Researcher: The target is the bacterial ribonuclease VapC.

Its sequence: MIVLDTNVISEIFRPAPEPRVVDWLASLTGDVAITSVTLAELLAGVRRLADGRRRDELNTRIDAALEPYRGGRAVLPFDDLAADRYADVLVSRENAGVPISTGVAQIAAICLSLGATCATRNVKDFVHTGVDLVDPWKINE

The starting nanobody: QLQLVESGGGLVQAGGSMRLSCAASRNVASFSMGWHRQAPGKQRELVAKIILTVEMYADSVKGRFTISRDNTKNTVYLQMNSLKVEDTAVYYCAALVAGEGEYYWGQGTQVTVSS

Predicted starting complex, target first:
């Protein structure tokens, strides 16, 4: 299972997405999902825009793009199994002396609870979490 | 279980055009949906795919083929123009539905381009 974090899935919505990221996404043939944290970040981003045509158009594009994840149980919750992993993540980062944001820790916990790999541009945000990572911008490096 | 049903294949002369359709058996939007092909004695290769909102094409078909999607009908189309004998293959529809763990394949449709 591959879990796409916010920066990876957001790349698809850019006017000119990075070709190597698009190629990597096109190569995926197994389970793909996002977390409820990523969904919340995307929706909040749209809702911060001023009311008007631009907001409405982006909202329509985001809804259309999220449709694949709603039909297949591909929005992963922060559940009780993730809560166990979240406690481990917080203690591990505290012991390493490296603070972690709530959102990153929740995404890491969800991934750990399912044995999933997290696709992210920000690999350093996940150090000492134990999550398997892939950086789609650096696949060939 | 998702079923993909291709239509529109057949025989066409070189330089001609053809449109393939692929309908999904249920009302779900896929993470990716598109077309692969397999010529006799060759490996299956990607032709064109839509990943969320982004279209991509194999280099061999760029400028000749156009992929499109009707989200309301769960259908993807492949418009093939300026067909070459080298385009002769079985064309397979494929879809990845997020959270389902499988890459779904259609049965394939034969496209034969005669000189």
């Amino acid at each position: 299972m591959i879990v796409l974090d916010t920066n990876v899935i957001s790349e698809i919505f850019r006017p000119a997405p990075e070709p190597r990221v698009v190629d990597w996404l096109a190569s995926l043939t197994g389970d793909v999902a996002i977390t409820s944290v990523t969904l919340a970040e995307l929706l909040a981003g749209v809702r911060r825009l001023a009311d008007g045509r631009r907001r409405d158009e982006l909202n329509t594009r985001i809804d259309a793009a999220l449709e694949p994840y709603r039909g297949g149980r591909a929005v992963l919750p922060f559940d009780d199994l993730a809560a166990d992993r979240y406690a481990d993540v917080l203690v591990s980062r505290e012991n390493a002396g490296v603070p972690i944001s709530t959102g990153v820790a929740q995404i890491a916990a969800i991934c750990l609870s399912l044995g999933a790999t997290c696709a992210t541009r920000n690999v350093k945000d996940f150090v000492h979490t134990g999550v398997d990572l892939v950086d789609p911008w650096k696949i060939n490096e | 279980q998702l079923q993909l049903v291709e239509s529109g294949g057949g025989l066409v002369q070189a330089g001609g055009s053809m449109r393939l359709s692929c309908a999904a058996s249920r009302n779900v939007a896929s993470f990716s949906m598109g077309w692969h092909r397999q010529a006799p004695g060759k490996q299956r290769e990607l032709v064109a795919k839509i990943i969320l909102t982004v279209e991509m094409y194999a280099d061999s078909v760029k400028g000749r083929f156009t992929i499109s999607r009707d989200n309301t009908k769960n259908t993807v189309y492949l418009q093939m123009n300026s067909l070459k004998v080298e385009d002769t293959a079985v064309y397979y529809c494929a879809a990845l539905v997020a959270g389902e763990g499988e890459y779904y394949w259609g049965q394939g449709t034969q496209v034969t381009v005669s000189s």

Modeller: The structures and binding effects are all computed rather than measured, and they may be mistaken.

Researcher: Numbering each chain sequentially, tell me what the binder mutation I51->R does to predicted affinity.

Modeller: Lowers it sharply. In the starting design, our reference, I51 of CDR2 rests against the target's helical A26. With arginine there is no reliable bound arrangement. I infer that a long, charged side chain is hard to accommodate on this nonpolar surface. I51 stays.

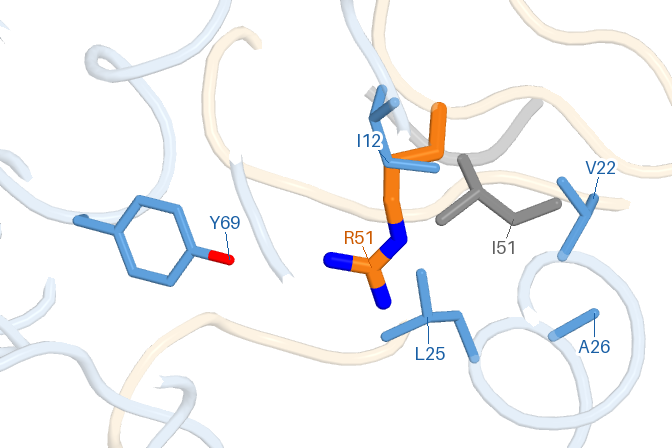
I51->R overlaid on the reference pose, with the old side chain gray, the new one orange, and target residues including L25 and A26 blue. Dashes in these pictures mark polar contacts in a single prediction; some don't hold up in repeat predictions, and the text doesn't count them.

Researcher: Does T53->N favour binding in the prediction, or disfavour it?

Modeller: Neither, it seems. This CDR2 threonine only grazes the target's I12, and asparagine is just as loosely placed by target R61, A64 and A65. Elsewhere, binder I51 gains target L25 while binder V54 loses target V22. Neither small polar side chain appears to contribute much, and the reference keeps T53.

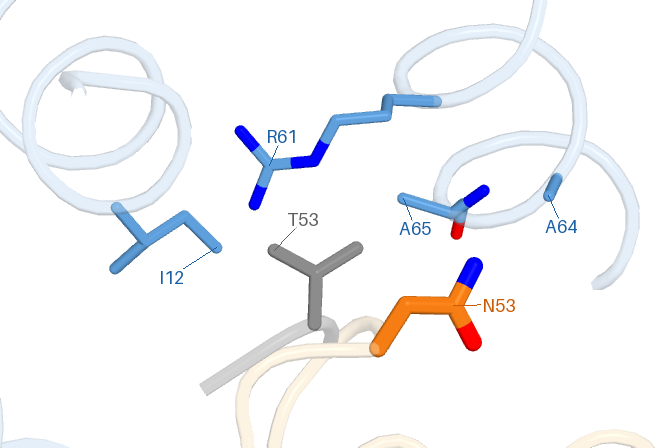
T53->N with target residues I12, R61, A64 and A65.

Researcher: Does V54->L weaken or strengthen the binder's modelled grip?

Modeller: Strengthens it greatly. Valine at this CDR2 position contacts the target's I12 and V22. Leucine keeps V22 and trades I12 for the target's loop residue P17, while binder I51 picks up target L25. The longer side chain probably reaches further across this hydrophobic patch. This mutant becomes the reference.

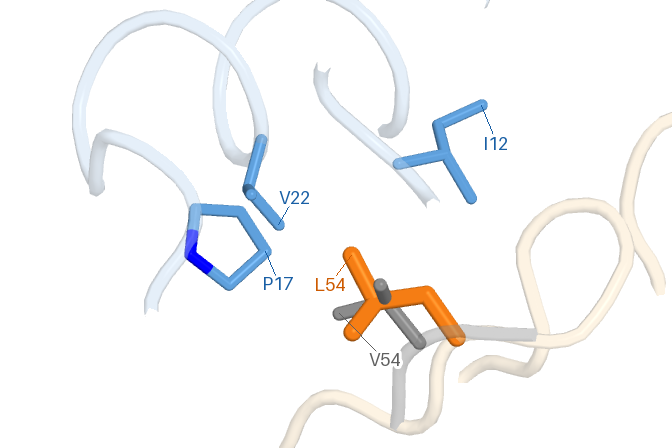
V54->L with target residues I12, P17 and V22.

Researcher: Which direction does predicted affinity move with F31->Y?

Modeller: Downward, a long way. F31 in CDR1 nestles among the target's L4, L25, L28 and V32, and the tyrosine mutant cannot be placed with confidence. Tyrosine adds only a hydroxyl, but burying that group among hydrocarbon side chains would cost it its hydrogen bonds to water, a plausible cause. F31 is retained.

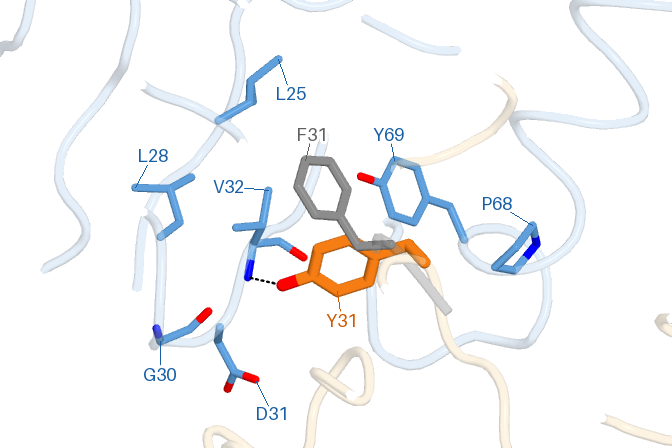
F31->Y with target residues including L25, L28, V32 and Y69.

Researcher: What happens to binding when the binder carries A98->V?

Modeller: It is predicted to improve. Alanine at this CDR3 position only brushes the target's V32, P68 and A74, whereas valine sits firmly against target Y69 and A74. Binder L54 also gains target I12, and binder L96 gains target G30. The added packing seems to outweigh a lost backbone hydrogen bond between binder G99 and target V32. The reference is now V54->L/A98->V.

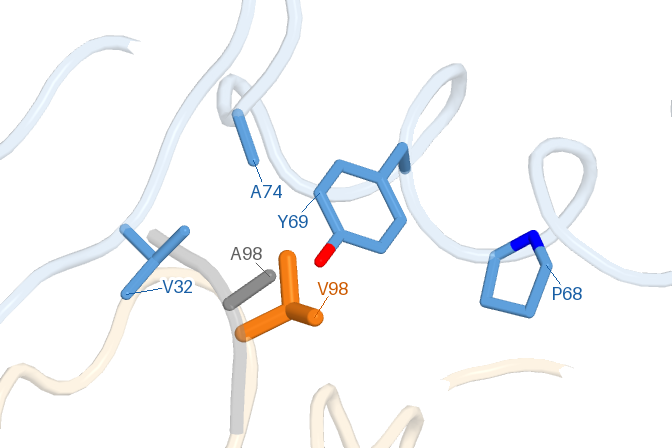
A98->V with target residues V32, P68, Y69 and A74.

Researcher: What's the binding verdict on F31->L?

Modeller: Unfavourable: much weaker predicted binding. Of the target's L4, L25, L28 and V32, leucine retains only L4. Binder L96 also loses target G30. New CDR2 contacts with target I12, F13 and R61 do not compensate. Taken with the tyrosine result, this suggests that the site needs both the breadth of a ring and a nonpolar tip. The reference stands.

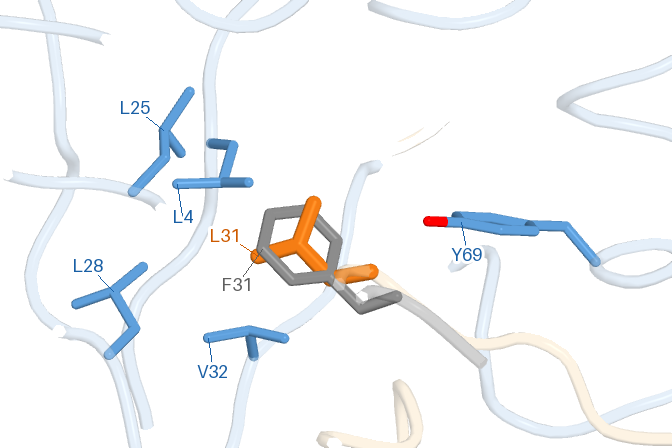
F31->L with target residues L4, L25, L28, V32 and Y69.

Researcher: Tell me what Y103->E does to computed affinity.

Modeller: Raises it. The CDR3 tyrosine lies against the target's T29, while glutamate merely skims target L28 and T29. Binder V98 exchanges target A74 for P68, binder F31 loses target L25, and binder G101 loses a backbone hydrogen bond to target D31. These contacts don't explain the gain, though a charged group may suit a position at the edge of the interface. The reference becomes V54->L/A98->V/Y103->E.

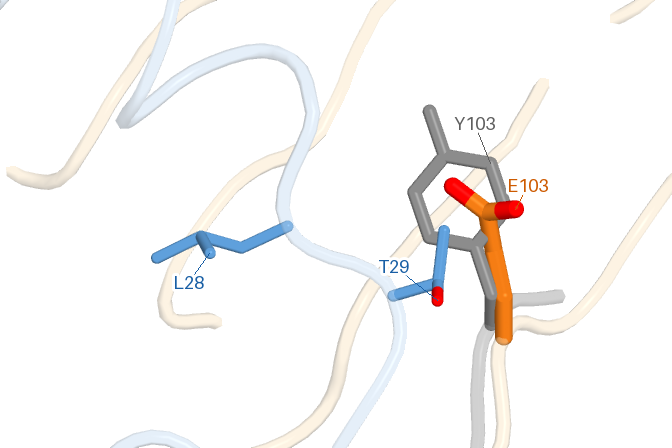
Y103->E with target residues L28 and T29.

Researcher: Is G101->S expected to favour binding or disfavour it?

Modeller: Neither, apparently. Glycine and serine at this CDR3 position both make only glancing contact with the target's T29, G30 and D31 loop, and no other contacts change. There seems to be room for a small side chain, but little for it to do. G101 remains.

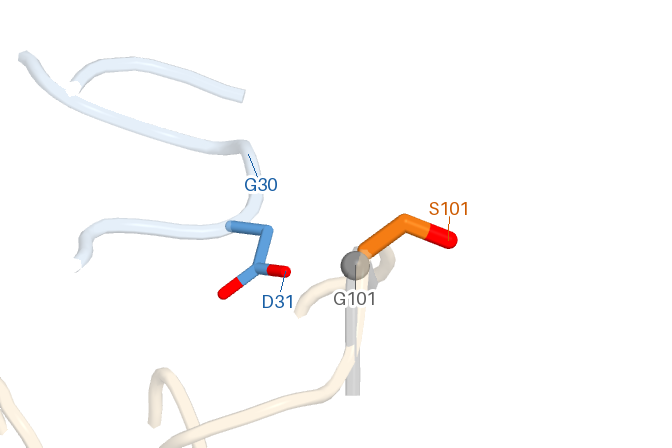
G101->S with target residues G30 and D31.

Researcher: Does L96->I weaken or strengthen the predicted grip?

Modeller: Weakens it severely. L96 in CDR3 meets the target's L28 and T29, but isoleucine holds only T29. Binder T53 swaps packing against target A64 for a hydrogen bond to target R61, and binder V98 regains target A74. Isoleucine has the same volume as leucine but branches nearer the backbone, which probably leaves it short of target L28. Leucine stays.

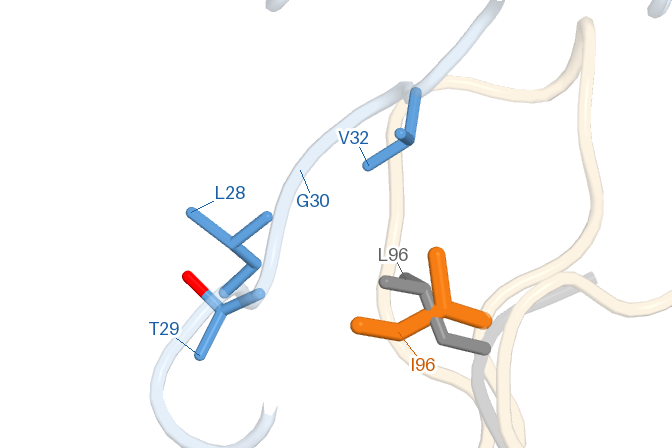
L96->I with target residues L28, T29, G30 and V32.

Researcher: Which way does modelled affinity move with E103->Q?

Modeller: Downward. Where glutamate hardly engages the target, glutamine lies against target T29 and forms a backbone-to-backbone hydrogen bond with it. Binder G101 also recovers its bond to target D31, so the contacts alone would suggest the opposite result. Since glutamate outperforms both tyrosine and its own neutral counterpart, the negative charge may be what matters. E103 is kept.

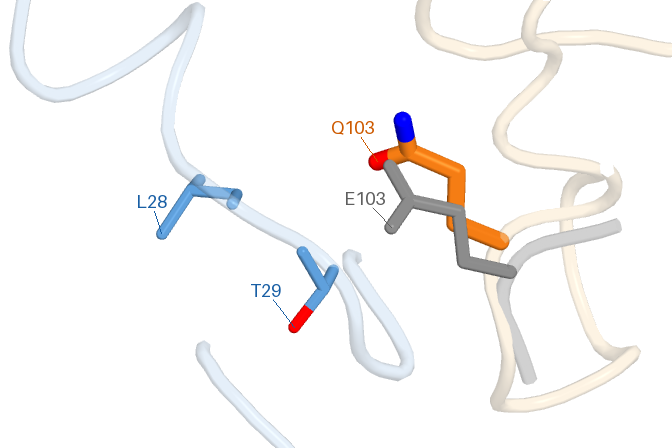
E103->Q with target residues L28 and T29.

Researcher: What happens to binding when the current reference carries F31->Y?

Modeller: It is predicted to deteriorate badly. Phenylalanine here contacts the target's L4, L28 and V32, and tyrosine again yields no trustworthy complex. The CDR3 mutations acquired since the earlier tyrosine mutant do not rescue it, which points to a local problem with the hydroxyl. F31 stays.

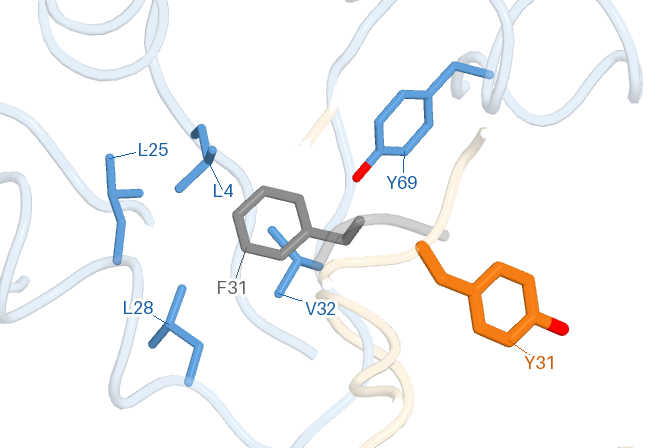
F31->Y overlaid on the reference pose, with target residues L4, L25, L28, V32 and Y69.

Researcher: What's the verdict on I51->T?

Modeller: Unfavourable: far weaker computed binding. Isoleucine covers the target's L25 and A26, while the threonine mutant has no dependable placement. Threonine keeps the branching near the backbone but is shorter and polar. As with arginine, the likely problem is the loss of a well-fitted hydrophobic contact against this helix. The reference is unchanged.

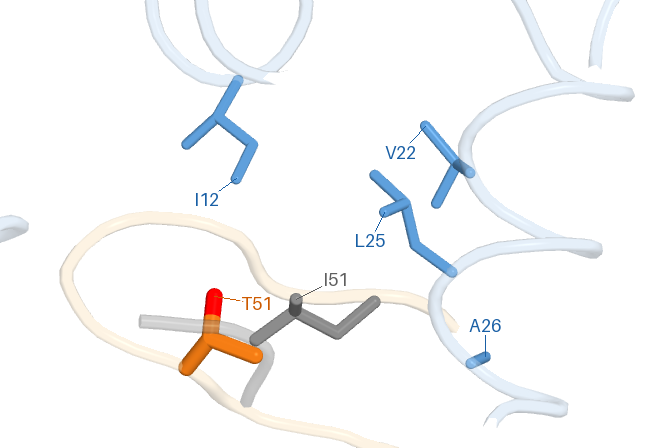
I51->T overlaid on the reference pose, with target residues I12, V22, L25 and A26.

Researcher: Tell me what L52->F does to expected affinity.

Modeller: Lowers it a great deal. L52 in CDR2 sits against the target's helical I12 and A65. Phenylalanine keeps both and adds target I9 and Y69, with further gains in CDR1 and CDR3. However, binder F31 loses target L4 and binder T53 loses target A64. My inference is that the bulkier ring disturbs how its neighbours sit, even while it touches more of the target. L52 remains.

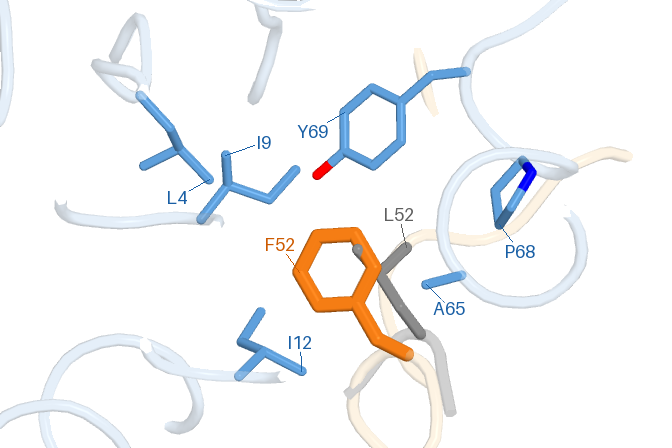
L52->F with target residues including I9, I12, A65 and Y69.

Researcher: Does I51->L favour or disfavour predicted binding?

Modeller: Disfavours it strongly. Leucine preserves the contacts with target L25 and A26 and also reaches target I12, but binder L54 loses both I12 and P17 of the target. Binder V98 shifts from target P68 to A74. Leucine may intrude on space that L54 uses, so position 51 seems to need isoleucine's shape as well as its hydrophobicity. I51 is retained.

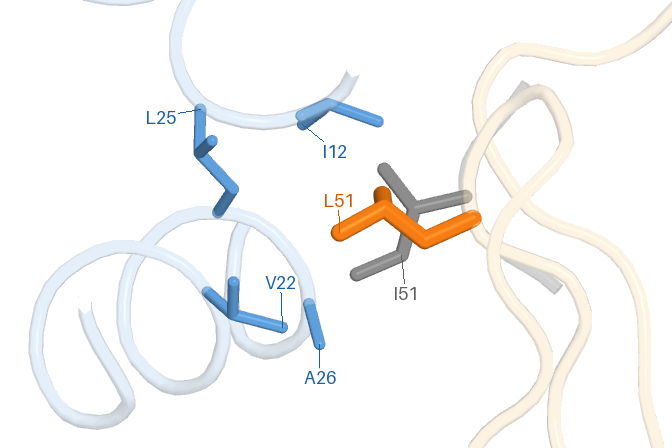
I51->L with target residues I12, V22, L25 and A26.

Researcher: Does L54->I loosen or tighten the modelled grip?

Modeller: Loosens it greatly. Isoleucine keeps the target's I12 and V22 but misses P17, just as valine does, and binder F31 trades target L4 for L25. Both residues that branch next to the backbone fare much worse than leucine, supporting the idea that reaching target P17 matters. L54 stays.

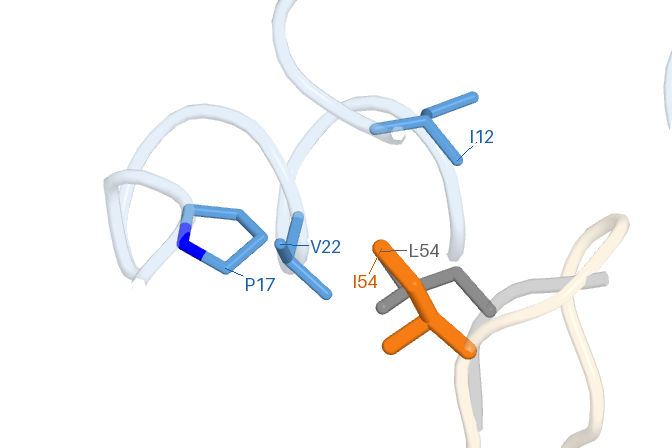
L54->I with target residues I12, P17 and V22.

Researcher: In which direction does computed affinity go with A29->F?

Modeller: Downward. Alanine at this CDR1 position already contacts the target's P68, and phenylalanine finds no additional partner. Binder F31 gains target L25 and Y69, and the backbone of binder G101 bonds to target D31, so the contacts don't account for the decline. The large ring may simply be left partly exposed. The reference keeps A29.

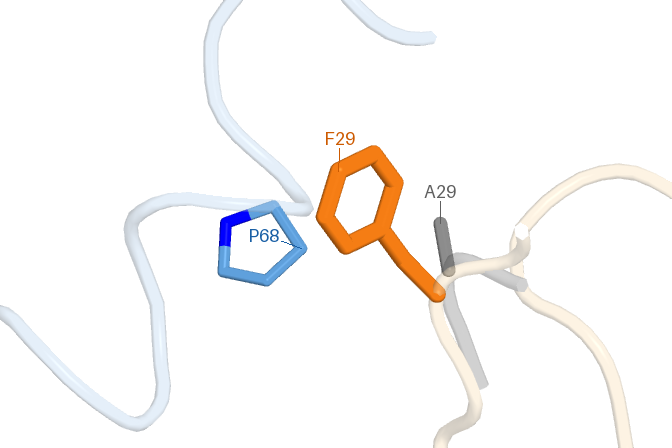
A29->F with target residue P68.

Researcher: What happens to binding with E102->D?

Modeller: It is expected to deteriorate. Either acid at this CDR3 position only grazes the target's T29. Binder V98 moves from target P68 to A74, binder F31 gains target L25, and binder G101 bonds to target D31. The charge is the same, so side-chain length may affect the loop, but the contacts offer no clear cause. E102 remains.

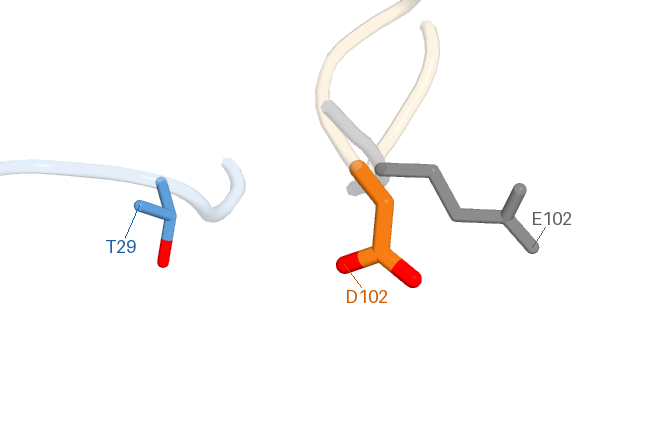
E102->D with target residue T29.

Researcher: What's the binding verdict on G101->L?

Modeller: Unfavourable: much weaker in the prediction. Leucine engages the target's T29, G30 and D31 no more closely than glycine does. Binder L54 loses target I12 and binder V98 loses target P68, although contacts form elsewhere with target L25, Y69 and A74. Since serine is tolerated, I suspect that leucine's hydrophobic bulk unsettles CDR3 beside this polar loop. G101 stays.

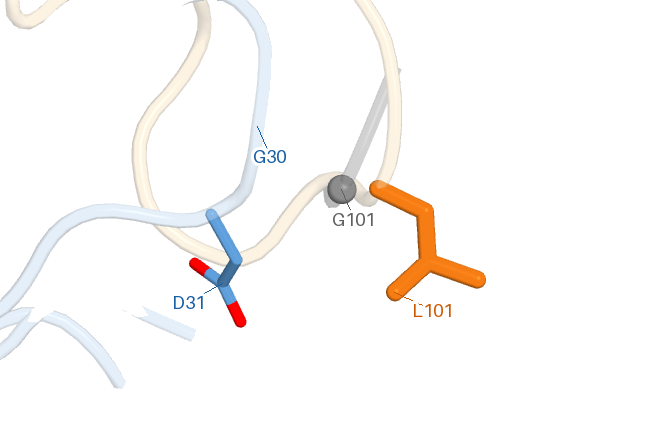
G101->L with target residues G30 and D31.

Researcher: Which design ranks best overall?

Modeller: The V54->L/A98->V/Y103->E mutant, which is predicted to bind far better than the starting nanobody and has a confidently modelled interface.

Its sequence: QLQLVESGGGLVQAGGSMRLSCAASRNVASFSMGWHRQAPGKQRELVAKIILTLEMYADSVKGRFTISRDNTKNTVYLQMNSLKVEDTAVYYCAALVVGEGEEYWGQGTQVTVSS

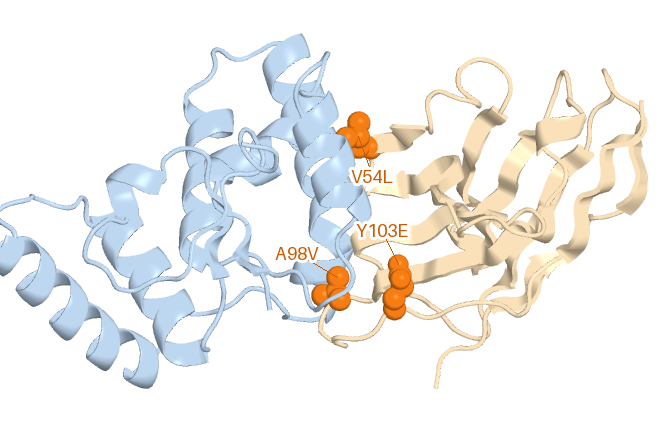
The whole final complex, with the target pale blue, the binder pale orange and the V54->L/A98->V/Y103->E side chains as orange spheres.

Researcher: What does this target want from a binder?

Modeller: The predictions favour closely fitted hydrophobic side chains. In CDR1, that means phenylalanine at 31 against target L4, L28 and V32. In CDR2, it means isoleucine at 51 on target L25 and A26, leucine at 52 on target I12 and A65, and leucine at 54 reaching target P17. In CDR3, it means leucine at 96 on target L28 and T29, and valine at 98 on target P68 and Y69.

At the edges of the binder's contact surface, they favour alanine at 29, glycine or serine at 101, and glutamate at 102 and 103, though the contacts leave those glutamates unexplained. Hydrogen bonds also join binder K49 to the backbone of target A26, and the backbone of binder G99 to target D31, but no mutant isolates their value.

The predictions argue against polar groups at binder positions 31 and 51, a smaller residue at 31, and added bulk at 29, 52 or 101. Even swapping leucine and isoleucine is costly at 51, 54 and 96, so shape appears to be a better guide here than hydrophobicity or added contacts alone.